# Reading a nanobody's grip on a DeoR/GntR-family regulator

A phenylalanine sits on one strand of this target, within reach of a binder. Around it lie valines, a leucine and a tyrosine, while charged residues sit elsewhere in the site. A binder here has to satisfy both greasy and charged neighbors.

The target is a transcriptional regulator of the DeoR/GntR family from Enterobacteriaceae, possibly one domain of it. The binder is a nanobody, whose three variable loops (CDR1, CDR2 and CDR3) make most of the contacts, helped by its framework. Every structure here, and every gain, loss or tie, is a computer's estimate, not a laboratory result.

Target sequence: MADFRADYLVTSVGAIESDGALMEFDVNEANVVKTMMAHARNILLVADHTKYHASAAVEIGNVAQVTALFTDELPPAALKSRLQDSQIEIILPQEDA

Starting nanobody: QVQLVESGGGSVQAGGSLRLSCAASGSTSSILVTGWYRQAPGKQRELVAAIFFNGITIYADFVKGRFTISRDNAKNTVYLQMNSLKPEDTAVYYCKAIAPKDPDPNRLESYWGQGTQVTVSS

A model of the two together, with the target as the first chain:
């Protein structure tokens, strides 16, 4: 059986900057995630609203690498615009029937 | 193609517990995330909890530790254990799965079950 999941990485981050930078607090975890992101064809990013306002030191990538963002609230306007311009799907908790 | 069937709903007194099941069939090895949503009359369908294929889980704030999502890969079934139920939890609960599209696996497709009613009386 083909492993369709090998084309997808599911990951979280410590922070997302307004310029789209993906950040992590721990350098060891950051190195692991950065390596996994470099080898993944598709990335599912899981992040709640606290990540839009958090501060972390280690850059691991950019939202431009992301296929879909699973989140609880719409990102701030600047970040939302970047996601939309990159055609990144934003998946929110509330769905139309 | 993925088919989802929910079960385990019913009526319970406030403070009680229920366990919901979402059995998946079809191309289940392609499922990336399975989630539980609920819809009360006059409200939008809202996320309760989700579990990704790598084991990451997410919960809505209103859950506040009362619900636990889990997965049994041998049975292709995702569970929602609901404890300390409140009348506010009364809703139809739906299972949703997201999987890569065929033939474009870089795109995503959503599948829904038919729902199971949960009623919590005071």
């Amino acid at each position: 059986m083909a492993d369709f999941r090998a084309d997808y990485l599911v990951t979280s981050v410590g922070a997302i900057e307004s310029d789209g930078a993906l950040m992590e607090f721990d350098v060891n975890e950051a190195n692991v995630v950065k390596t996994m992101m470099a080898h993944a064809r598709n990335i599912l990013l899981v992040a709640d609203h606290t990540k839009y306002h958090a501060s972390a030191a280690v850059e691991i990538g950019n939202v431009a690498q992301v296929t879909a963002l699973f989140t609880d609230e719409l990102p701030p306007a600047a970040l939302k615009s970047r996601l939309q311009d990159s055609q990144i799907e934003i998946i929110l908790p509330q769905e139309d029937a | 193609q993925v088919q989802l069937v929910e079960s385990g709903g019913g009526s319970v007194q406030a403070g009680g517990s229920l366990r919901l099941s979402c059995a998946a069939s079809g191309s289940t090895s392609s499922i990336l995330v399975t989630g539980w949503y609920r819809q009360a009359p006059g409200k939008q369908r809202e996320l309760v909890a989700a579990i990704f294929f790598n084991g990451i889980t997410i919960y809505a704030d209103f859950v506040k530790g009362r619900f636990t999502i889990s997965r049994d890969n041998a049975k292709n079934t995702v569970y929602l254990q609901m404890n300390s139920l409140k009348p506010e939890d009364t809703a139809v609960y739906y299972c949703k799965a997201i999987a890569p599209k065929d033939p474009d696996p870089n795109r995503l497709e959503s599948y829904w079950g038919q729902g199971t009613q949960v009623t919590v009386s005071s």

Numbering runs sequentially along each chain. The phenylalanine is the target's Phe70. In the starting model, the binder's Phe52 and Phe53 (CDR2) cover Val10 and its neighbors, Leu32 (CDR1) meets Tyr8 and Leu44, and Lys96 (CDR3) forms a salt bridge with Glu95. Each design below is compared with the current lead, which changes only when a design is predicted to beat it.

## 1. N54Y + I98D

The N54Y + I98D mutations are predicted to compromise affinity for the target severely, so the start stays the lead. Asn54, in CDR2, hydrogen-bonds through its side chain to the backbone of the target's Val10, and Ile98, in CDR3, rests on Phe70. The new pair yields no pose reliable enough to read. A likely reason is that Asp98 brings a negative charge to a spot where a greasy side chain met an aromatic ring.

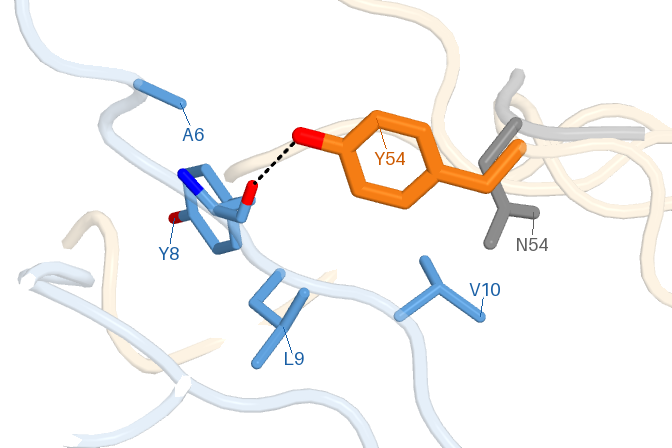
N54Y on the binder, with the old side chain in gray, the new one in orange, and the target's Ala6, Tyr8, Leu9 and Val10 in blue. Here and below, any dashes link polar atoms that lie close in one sampled model; the text goes by what most predictions agree on, which may be fewer bonds.

## 2. T28I + F52I + I56L

If this binder is edited by T28I + F52I + I56L, it is predicted to bind the target far less strongly, and the lead is unchanged. Phe52 spans Val10, Val46 and Phe70, Ile56 touches Val10, and Thr28 in CDR1 offers a backbone hydrogen bond to Arg5. The variant's placement can't be trusted. Ile52 is still greasy but has lost the aromatic ring, which may matter, though three changes came together.

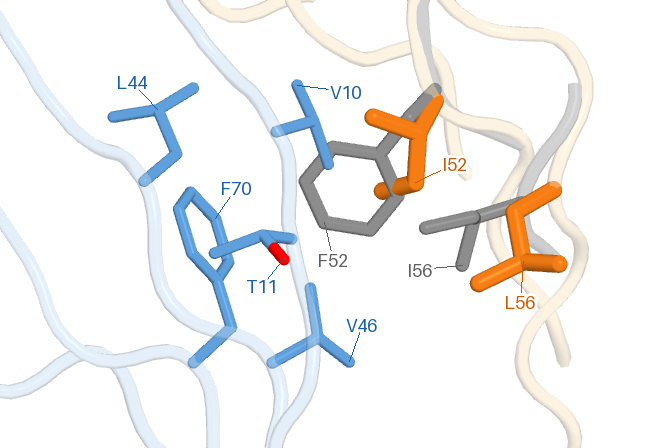
F52I and I56L laid onto the earlier design's pose, with the target's Val10, Thr11, Leu44, Val46 and Phe70.

## 3. I31M + N106R

The I31M + N106R variant was built from the current lead. Toward the target, it is the stronger binder by prediction, and it becomes the new lead. In CDR1, residue 31 gives up a backbone hydrogen bond to Arg5 and keeps only a light touch. In CDR3, Asn106 had hydrogen-bonded to Asn42; Arg106 only grazes Asn42 and Thr67. Leu108 also lets go of Tyr8. On paper these are losses, so the contacts don't explain the gain.

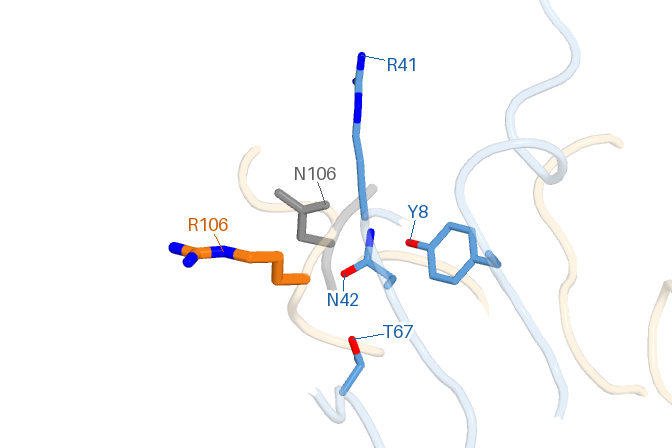
N106R on the binder, near the target's Tyr8, Arg41, Asn42 and Thr67.

## 4. T28V + M31I + T57I + D104I

The binder bearing T28V + M31I + T57I + D104I is predicted to stick to the target about as well as the current lead, so it is not carried forward. Three of these positions had no steady contact with the target, and Met31 only brushed Arg5. None of the replacements makes a steady contact either, though Ile56 now settles against Val10. Changes this far from the action plausibly have little to alter.

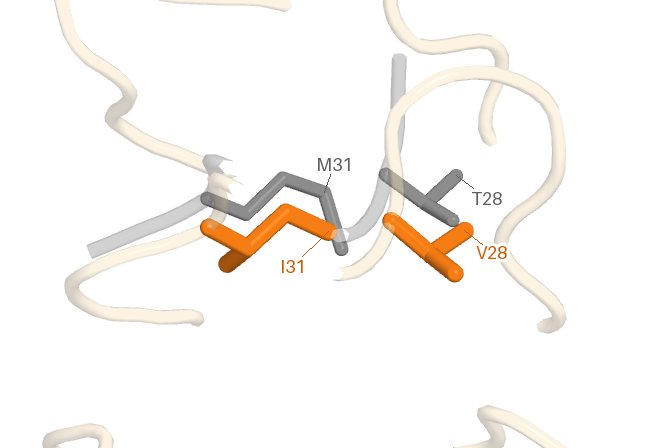
T28V and M31I in CDR1, where no target residue is close enough to be drawn.

## 5. F53L + R106Y + L108R

Here's my read on F53L + R106Y + L108R: probably a large loss in predicted affinity, and the lead holds. Phe53 touches Arg5, Tyr8 and Val10, Arg106 grazes Asn42 and Thr67, and Leu108 now sits against Thr67. None of the new side chains can be placed with confidence. One candidate cause is Arg108, which puts a charge where a greasy leucine had been.

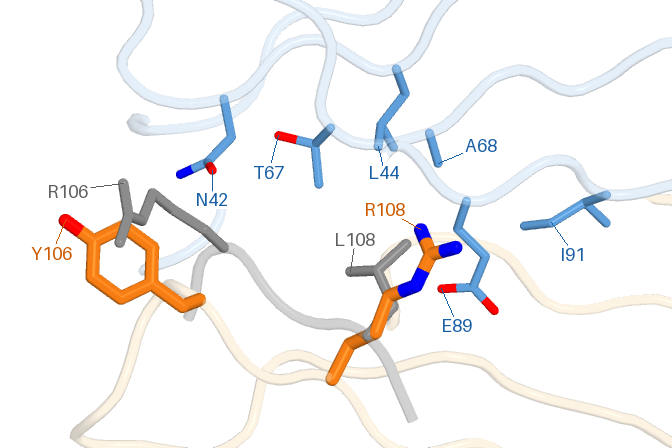
L108R and R106Y laid onto the earlier design's pose, with the target's Asn42, Leu44, Thr67, Ala68, Glu89 and Ile91.

## 6. L32I + F52M + P100E + P105G

The L32I + F52M + P100E + P105G mutations are predicted to compromise affinity for the target badly, and the lead remains. They strike four working contacts: Leu32 on Tyr8 and Leu44, Phe52 on Val10, Val46 and Phe70, Pro100 on Tyr8, and the backbone hydrogen bond from Pro105 to Tyr8. No dependable pose survives. Met52, like Ile52 before it, lacks an aromatic ring, but the blame can't be divided among four changes.

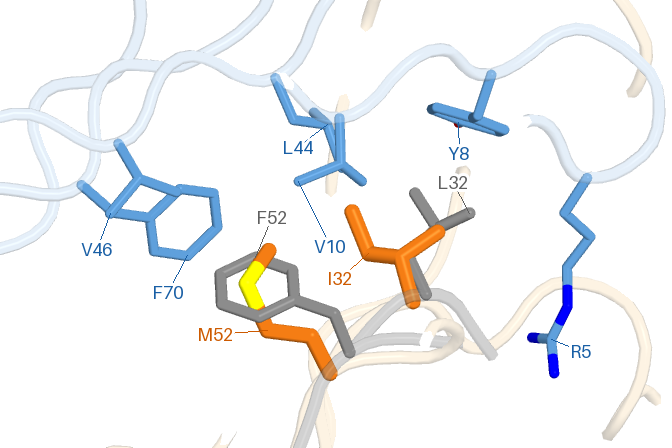
F52M and L32I, with the target's Arg5, Tyr8, Val10, Leu44, Val46 and Phe70.

## 7. V33I + F52Y + F53W

If this binder is edited by V33I + F52Y + F53W, it is predicted to bind the target much less strongly, so the lead stands. Val33, in CDR1, leans on Phe70 alongside Phe52, while Phe53 covers Arg5, Tyr8 and Val10. The altered trio gives no trustworthy arrangement. Tyr52 keeps the ring but adds a polar hydroxyl among greasy neighbors, a possible cost that this combination can't isolate.

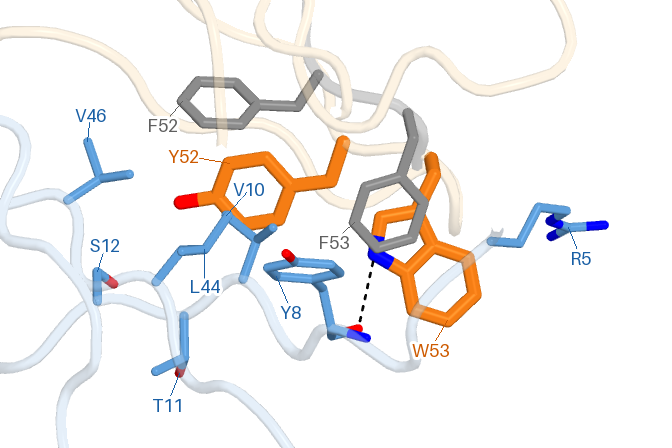
F53W and F52Y, with the target's Arg5, Tyr8, Val10, Thr11, Ser12, Leu44 and Val46.

## 8. F52W + I56F + I98M

The F52W + I56F + I98M variant was built from the current lead. Toward the target, it is predicted to be neither stronger nor weaker in any clear way, so it is set aside. Trp52 keeps Val10, Val46 and Phe70. Phe56 improves a light touch on Val10 into firmer contact with Val10 and Val46, and Met98 reaches Ile91 as well as Phe70. All three replacements stay greasy, which probably helps them fit.

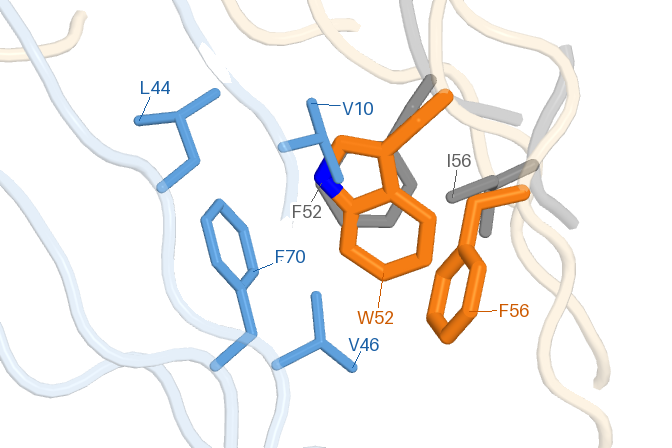
F52W and I56F, with the target's Val10, Leu44, Val46 and Phe70.

## 9. F53Y + L108I

The binder bearing F53Y + L108I is predicted to stick to the target far worse than the current lead, which is kept. Yet this pose is readable. Tyr53 holds Arg5, Tyr8 and Val10, and its side chain adds hydrogen bonds to the backbone of Arg5 and Tyr8. Ile108 trades Thr67 for Glu89. The contacts at position 53 look richer, so they don't account for the size of the loss.

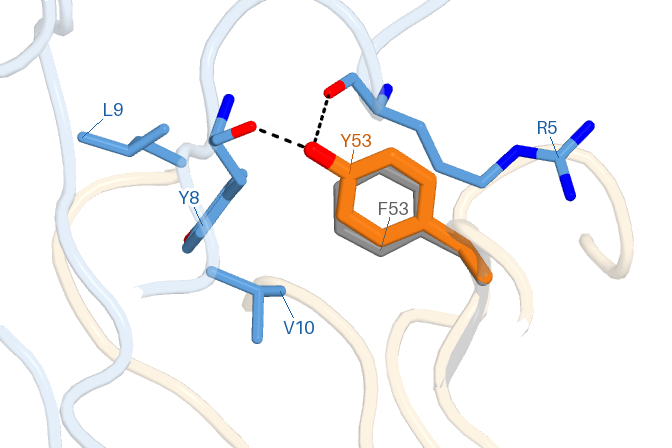
F53Y on the binder, with the target's Arg5, Tyr8, Leu9 and Val10.

## 10. F52L + F53D

Here's my read on F52L + F53D: probably a large loss in predicted affinity, with no change of lead. Both CDR2 phenylalanines go at once, the first from Val10, Val46 and Phe70, the second from Arg5, Tyr8 and Val10. The model finds no believable pose. Leu52 is greasy without a ring, and Asp53 replaces a ring with a negative charge; together they probably strip much of the loop's greasy surface.

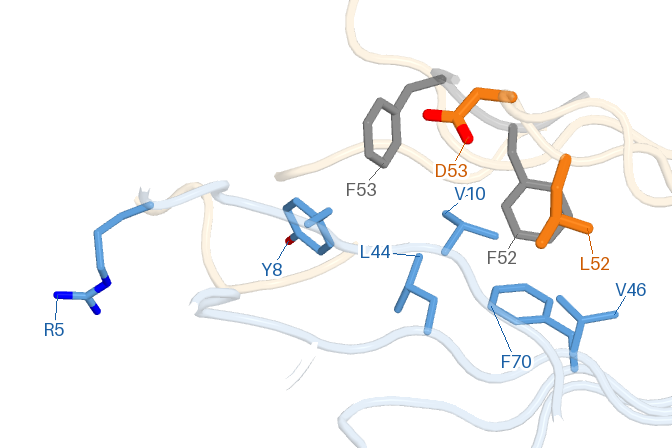
F52L and F53D, with the target's Arg5, Tyr8, Val10, Leu44, Val46 and Phe70.

## 11. T34I + T57I + D102E + E109P

The T34I + T57I + D102E + E109P mutations are predicted to compromise affinity for the target, and the lead is retained. None of the four positions, one in CDR1, one in CDR2 and two in CDR3, makes steady contact before or after. Ile56 even gains a hold on Val10. The contacts leave this loss unexplained; an effect on the binder's own loops is possible but not shown.

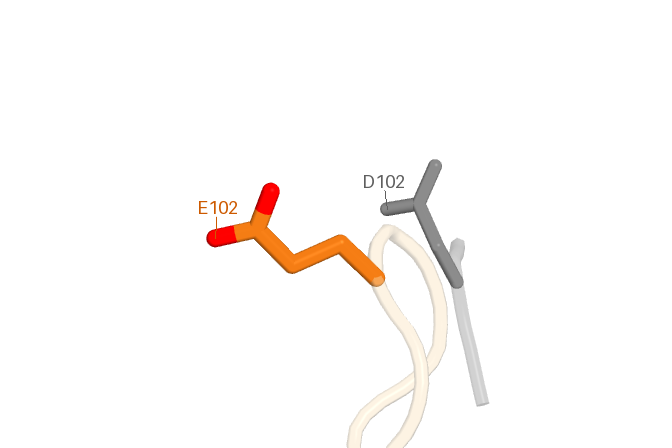
D102E in CDR3, where no target residue is close enough to be drawn.

## 12. I98F + L108T

If this binder is edited by I98F + L108T, it is predicted to bind the target far less strongly, and the lead is unmoved. Ile98 sits on Phe70 and Leu108 on Thr67, and neither replacement can be placed reliably. Phe98 is bulkier than isoleucine, while Thr108 is smaller and more polar than leucine. Either could disturb the fit.

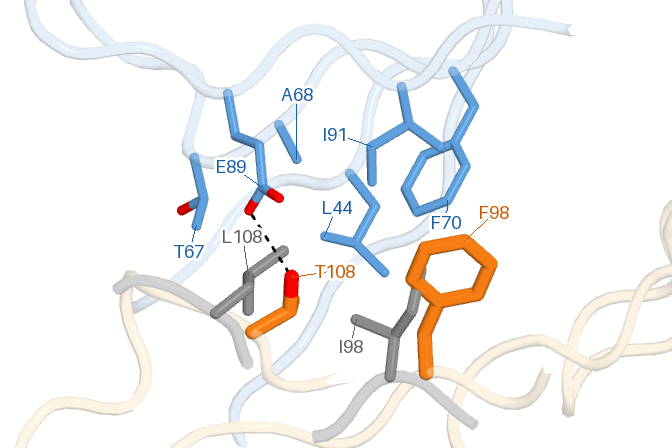
L108T and I98F, with the target's Leu44, Thr67, Ala68, Phe70, Glu89 and Ile91.

## 13. M31I + N54D + I56T

The M31I + N54D + I56T variant was built from the current lead. Toward the target, it is the stronger binder by prediction, and it takes over as lead. Ile31 brushes Arg5 much as Met31 did, and Asp54 rests on Val10 just as Asn54 did. Thr56 makes firmer contact with Val10 than Ile56 managed. That may contribute, but the three changes were not separated.

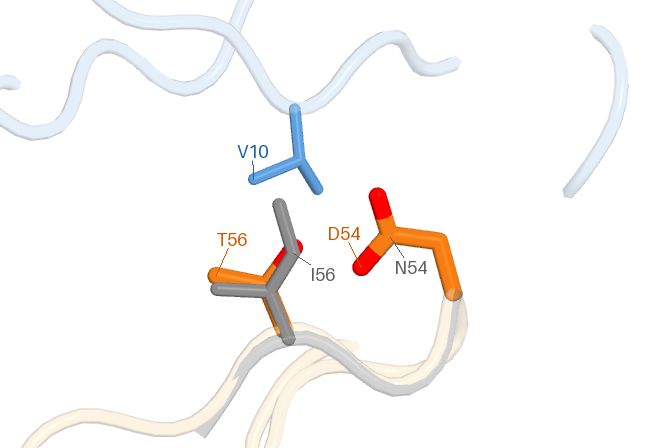
N54D and I56T in CDR2, with the target's Val10.

## 14. S29T + P100L + P105A + R106P

The binder bearing S29T + P100L + P105A + R106P is predicted to stick to the target far worse than the current lead, which stays. Ser29 and Pro105 give backbone hydrogen bonds to Arg5 and Tyr8, Pro100 covers Phe4 and Tyr8, and Arg106 grazes Asn42, Ala64, Val66 and Thr67. The new version has no dependable pose. Pro106 removes a long, charged side chain, one possible factor among four.

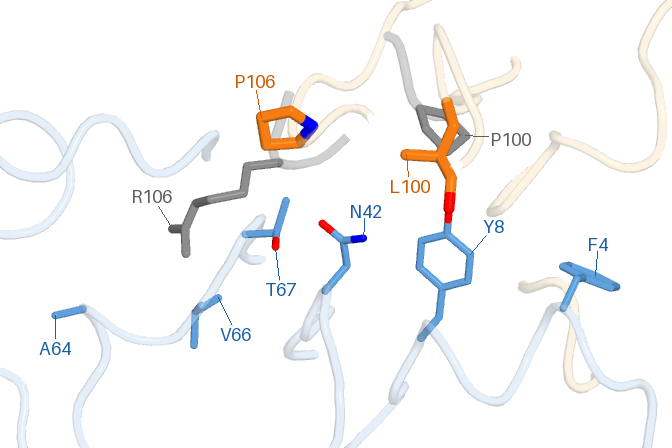
R106P and P100L, with the target's Phe4, Tyr8, Asn42, Ala64, Val66 and Thr67.

## 15. S30E + L32V

Here's my read on S30E + L32V: probably a large loss in predicted affinity, so the lead is kept. Both changes are in CDR1. Ser30's faint touch on Arg5 disappears with Glu30, while Val32 still reaches Tyr8 and Leu44, and Ile98 picks up Ile91. Valine is smaller than leucine and may fill the spot less well, but the listed contacts hardly justify so large a drop.

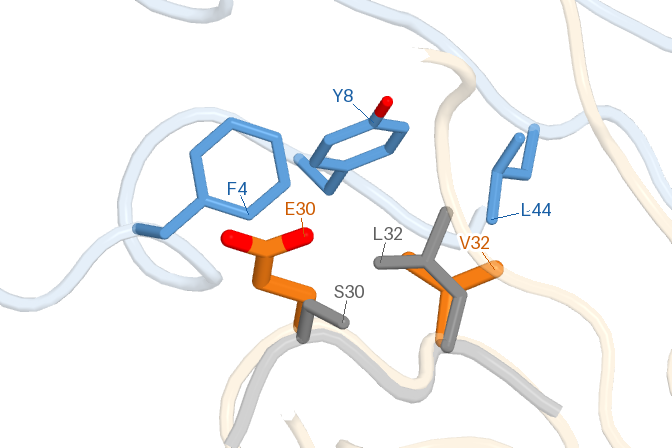
L32V and S30E, with the target's Phe4, Tyr8 and Leu44.

## 16. K96Q + P105Y + L108I

The K96Q + P105Y + L108I mutations are predicted to compromise affinity for the target heavily, leaving the lead in place. Lys96 forms the salt bridge with Glu95, Pro105 gives its backbone hydrogen bond to Tyr8, and Leu108 meets Thr67. No new contact can be read with confidence. Gln96 is polar but uncharged, so it can't replace that salt bridge, which is probably part of the cost.

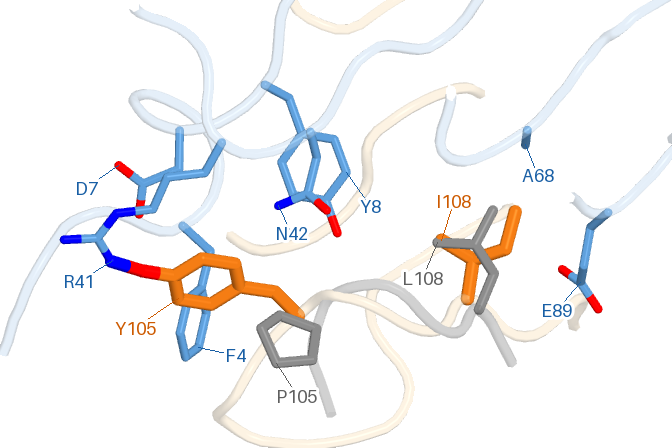
P105Y and L108I, with the target's Phe4, Asp7, Tyr8, Arg41, Asn42, Ala68 and Glu89.

## 17. S30M + L32I + P100I

If this binder is edited by S30M + L32I + P100I, it is predicted to bind the target less strongly, and the lead survives. The contacts seem to say otherwise: Met30 reaches Phe4, Ile100 adds Arg5 to Phe4 and Tyr8, and Ile31 gains a backbone hydrogen bond to Arg5. Ile32, however, swaps Tyr8 for Arg5 while keeping Leu44. Losing that greasy contact with Tyr8 may matter, though this is only a guess.

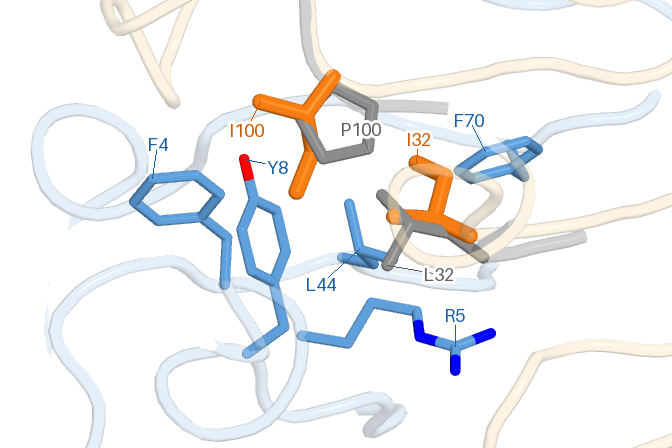
L32I and P100I, with the target's Phe4, Arg5, Tyr8, Leu44 and Phe70.

## 18. F52D + L108W

The F52D + L108W variant was built from the current lead. Toward the target, it is predicted to be much the weaker binder, so nothing is carried forward. Phe52 now covers Val10, Leu44, Val46 and Phe70, and Leu108 sits on Thr67. The replacements have no reliable pose. Asp52 would set a negative charge among four greasy residues, a probable handicap, while Trp108 is far bulkier than leucine.

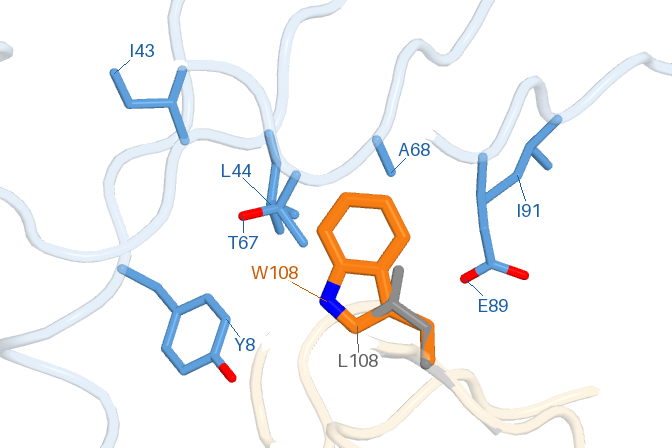
L108W laid onto the earlier design's pose, with the target's Tyr8, Ile43, Leu44, Thr67, Ala68, Glu89 and Ile91.

## 19. T57I + A99L + R107K + E109P

The binder bearing T57I + A99L + R107K + E109P is predicted to stick to the target better than the current lead, and it replaces it. Only position 107 touches the target: Arg107 grazed Gln87, whereas Lys107 rests against Glu89, where opposite charges probably help. Nearby, Lys101 gains a backbone hydrogen bond to Tyr8, while Pro105 loses its own and Leu108 leaves Thr67. The four changes can't be credited separately.

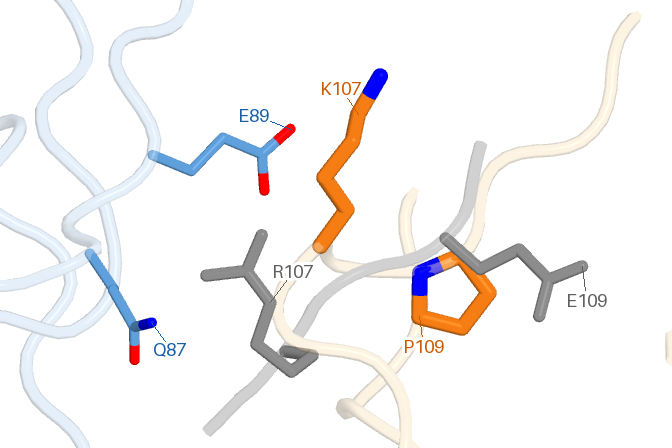
R107K and E109P in CDR3, with the target's Gln87 and Glu89.

## The best design

This last lead is the best overall, predicted to be far better than the starting nanobody. It differs from the start by N54D, I56T, T57I, A99L, N106R, R107K and E109P; residue 31 is back to isoleucine.

Final nanobody: QVQLVESGGGSVQAGGSLRLSCAASGSTSSILVTGWYRQAPGKQRELVAAIFFDGTIIYADFVKGRFTISRDNAKNTVYLQMNSLKPEDTAVYYCKAILPKDPDPRKLPSYWGQGTQVTVSS

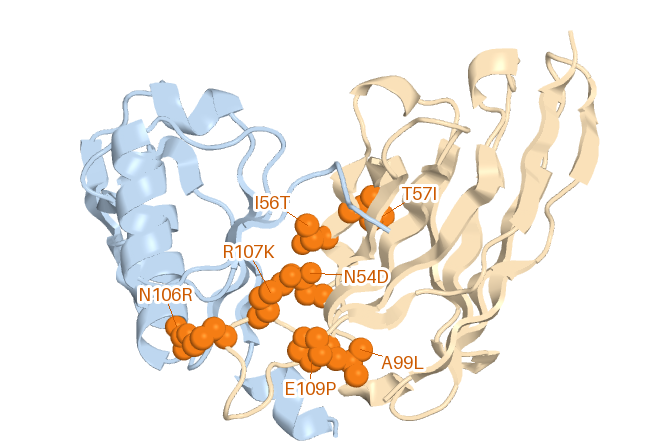
The whole final complex, with the target in pale blue, the binder in pale orange, and the side chains that differ from the start as orange spheres.

## What this target wants from a binder

The predictions favor a greasy, aromatic CDR2 against Val10, Val46 and Phe70. Position 52 does best with Phe, and Trp is tolerated; Ile, Leu, Met, Tyr and Asp all appear in designs predicted to be far worse. Position 53 favors Phe, since Leu, Trp, Tyr and Asp fare badly, always alongside other changes. Next door, Asp54 and Thr56 belong to a winning set, and Phe56 to a neutral one.

In CDR1, keep Leu32 against Tyr8 and Leu44: designs with Ile or Val there are predicted to be weaker. In CDR3, position 98 suits a medium-sized greasy side chain facing Phe70, Ile or Met rather than Asp or Phe. Leu108 is worth keeping, as every design that replaced it fell far behind. So are Pro100 and Pro105, with the same caution about combined changes.

Charge helps where it has a partner. Lys96 opposite Glu95 looks valuable, and Lys107 beside Glu89 is promising. Arg106 came in with a gain its contacts don't explain. The framework contacts near Pro93 to Ala97, from Tyr37, Gln44, Arg45, Leu47 and Trp112, were never varied, so the safest course is to leave them alone.

Above all, avoid putting charge into the greasy patch around Phe70, and don't judge a design by its contacts alone: some with richer contacts were still predicted to bind less well.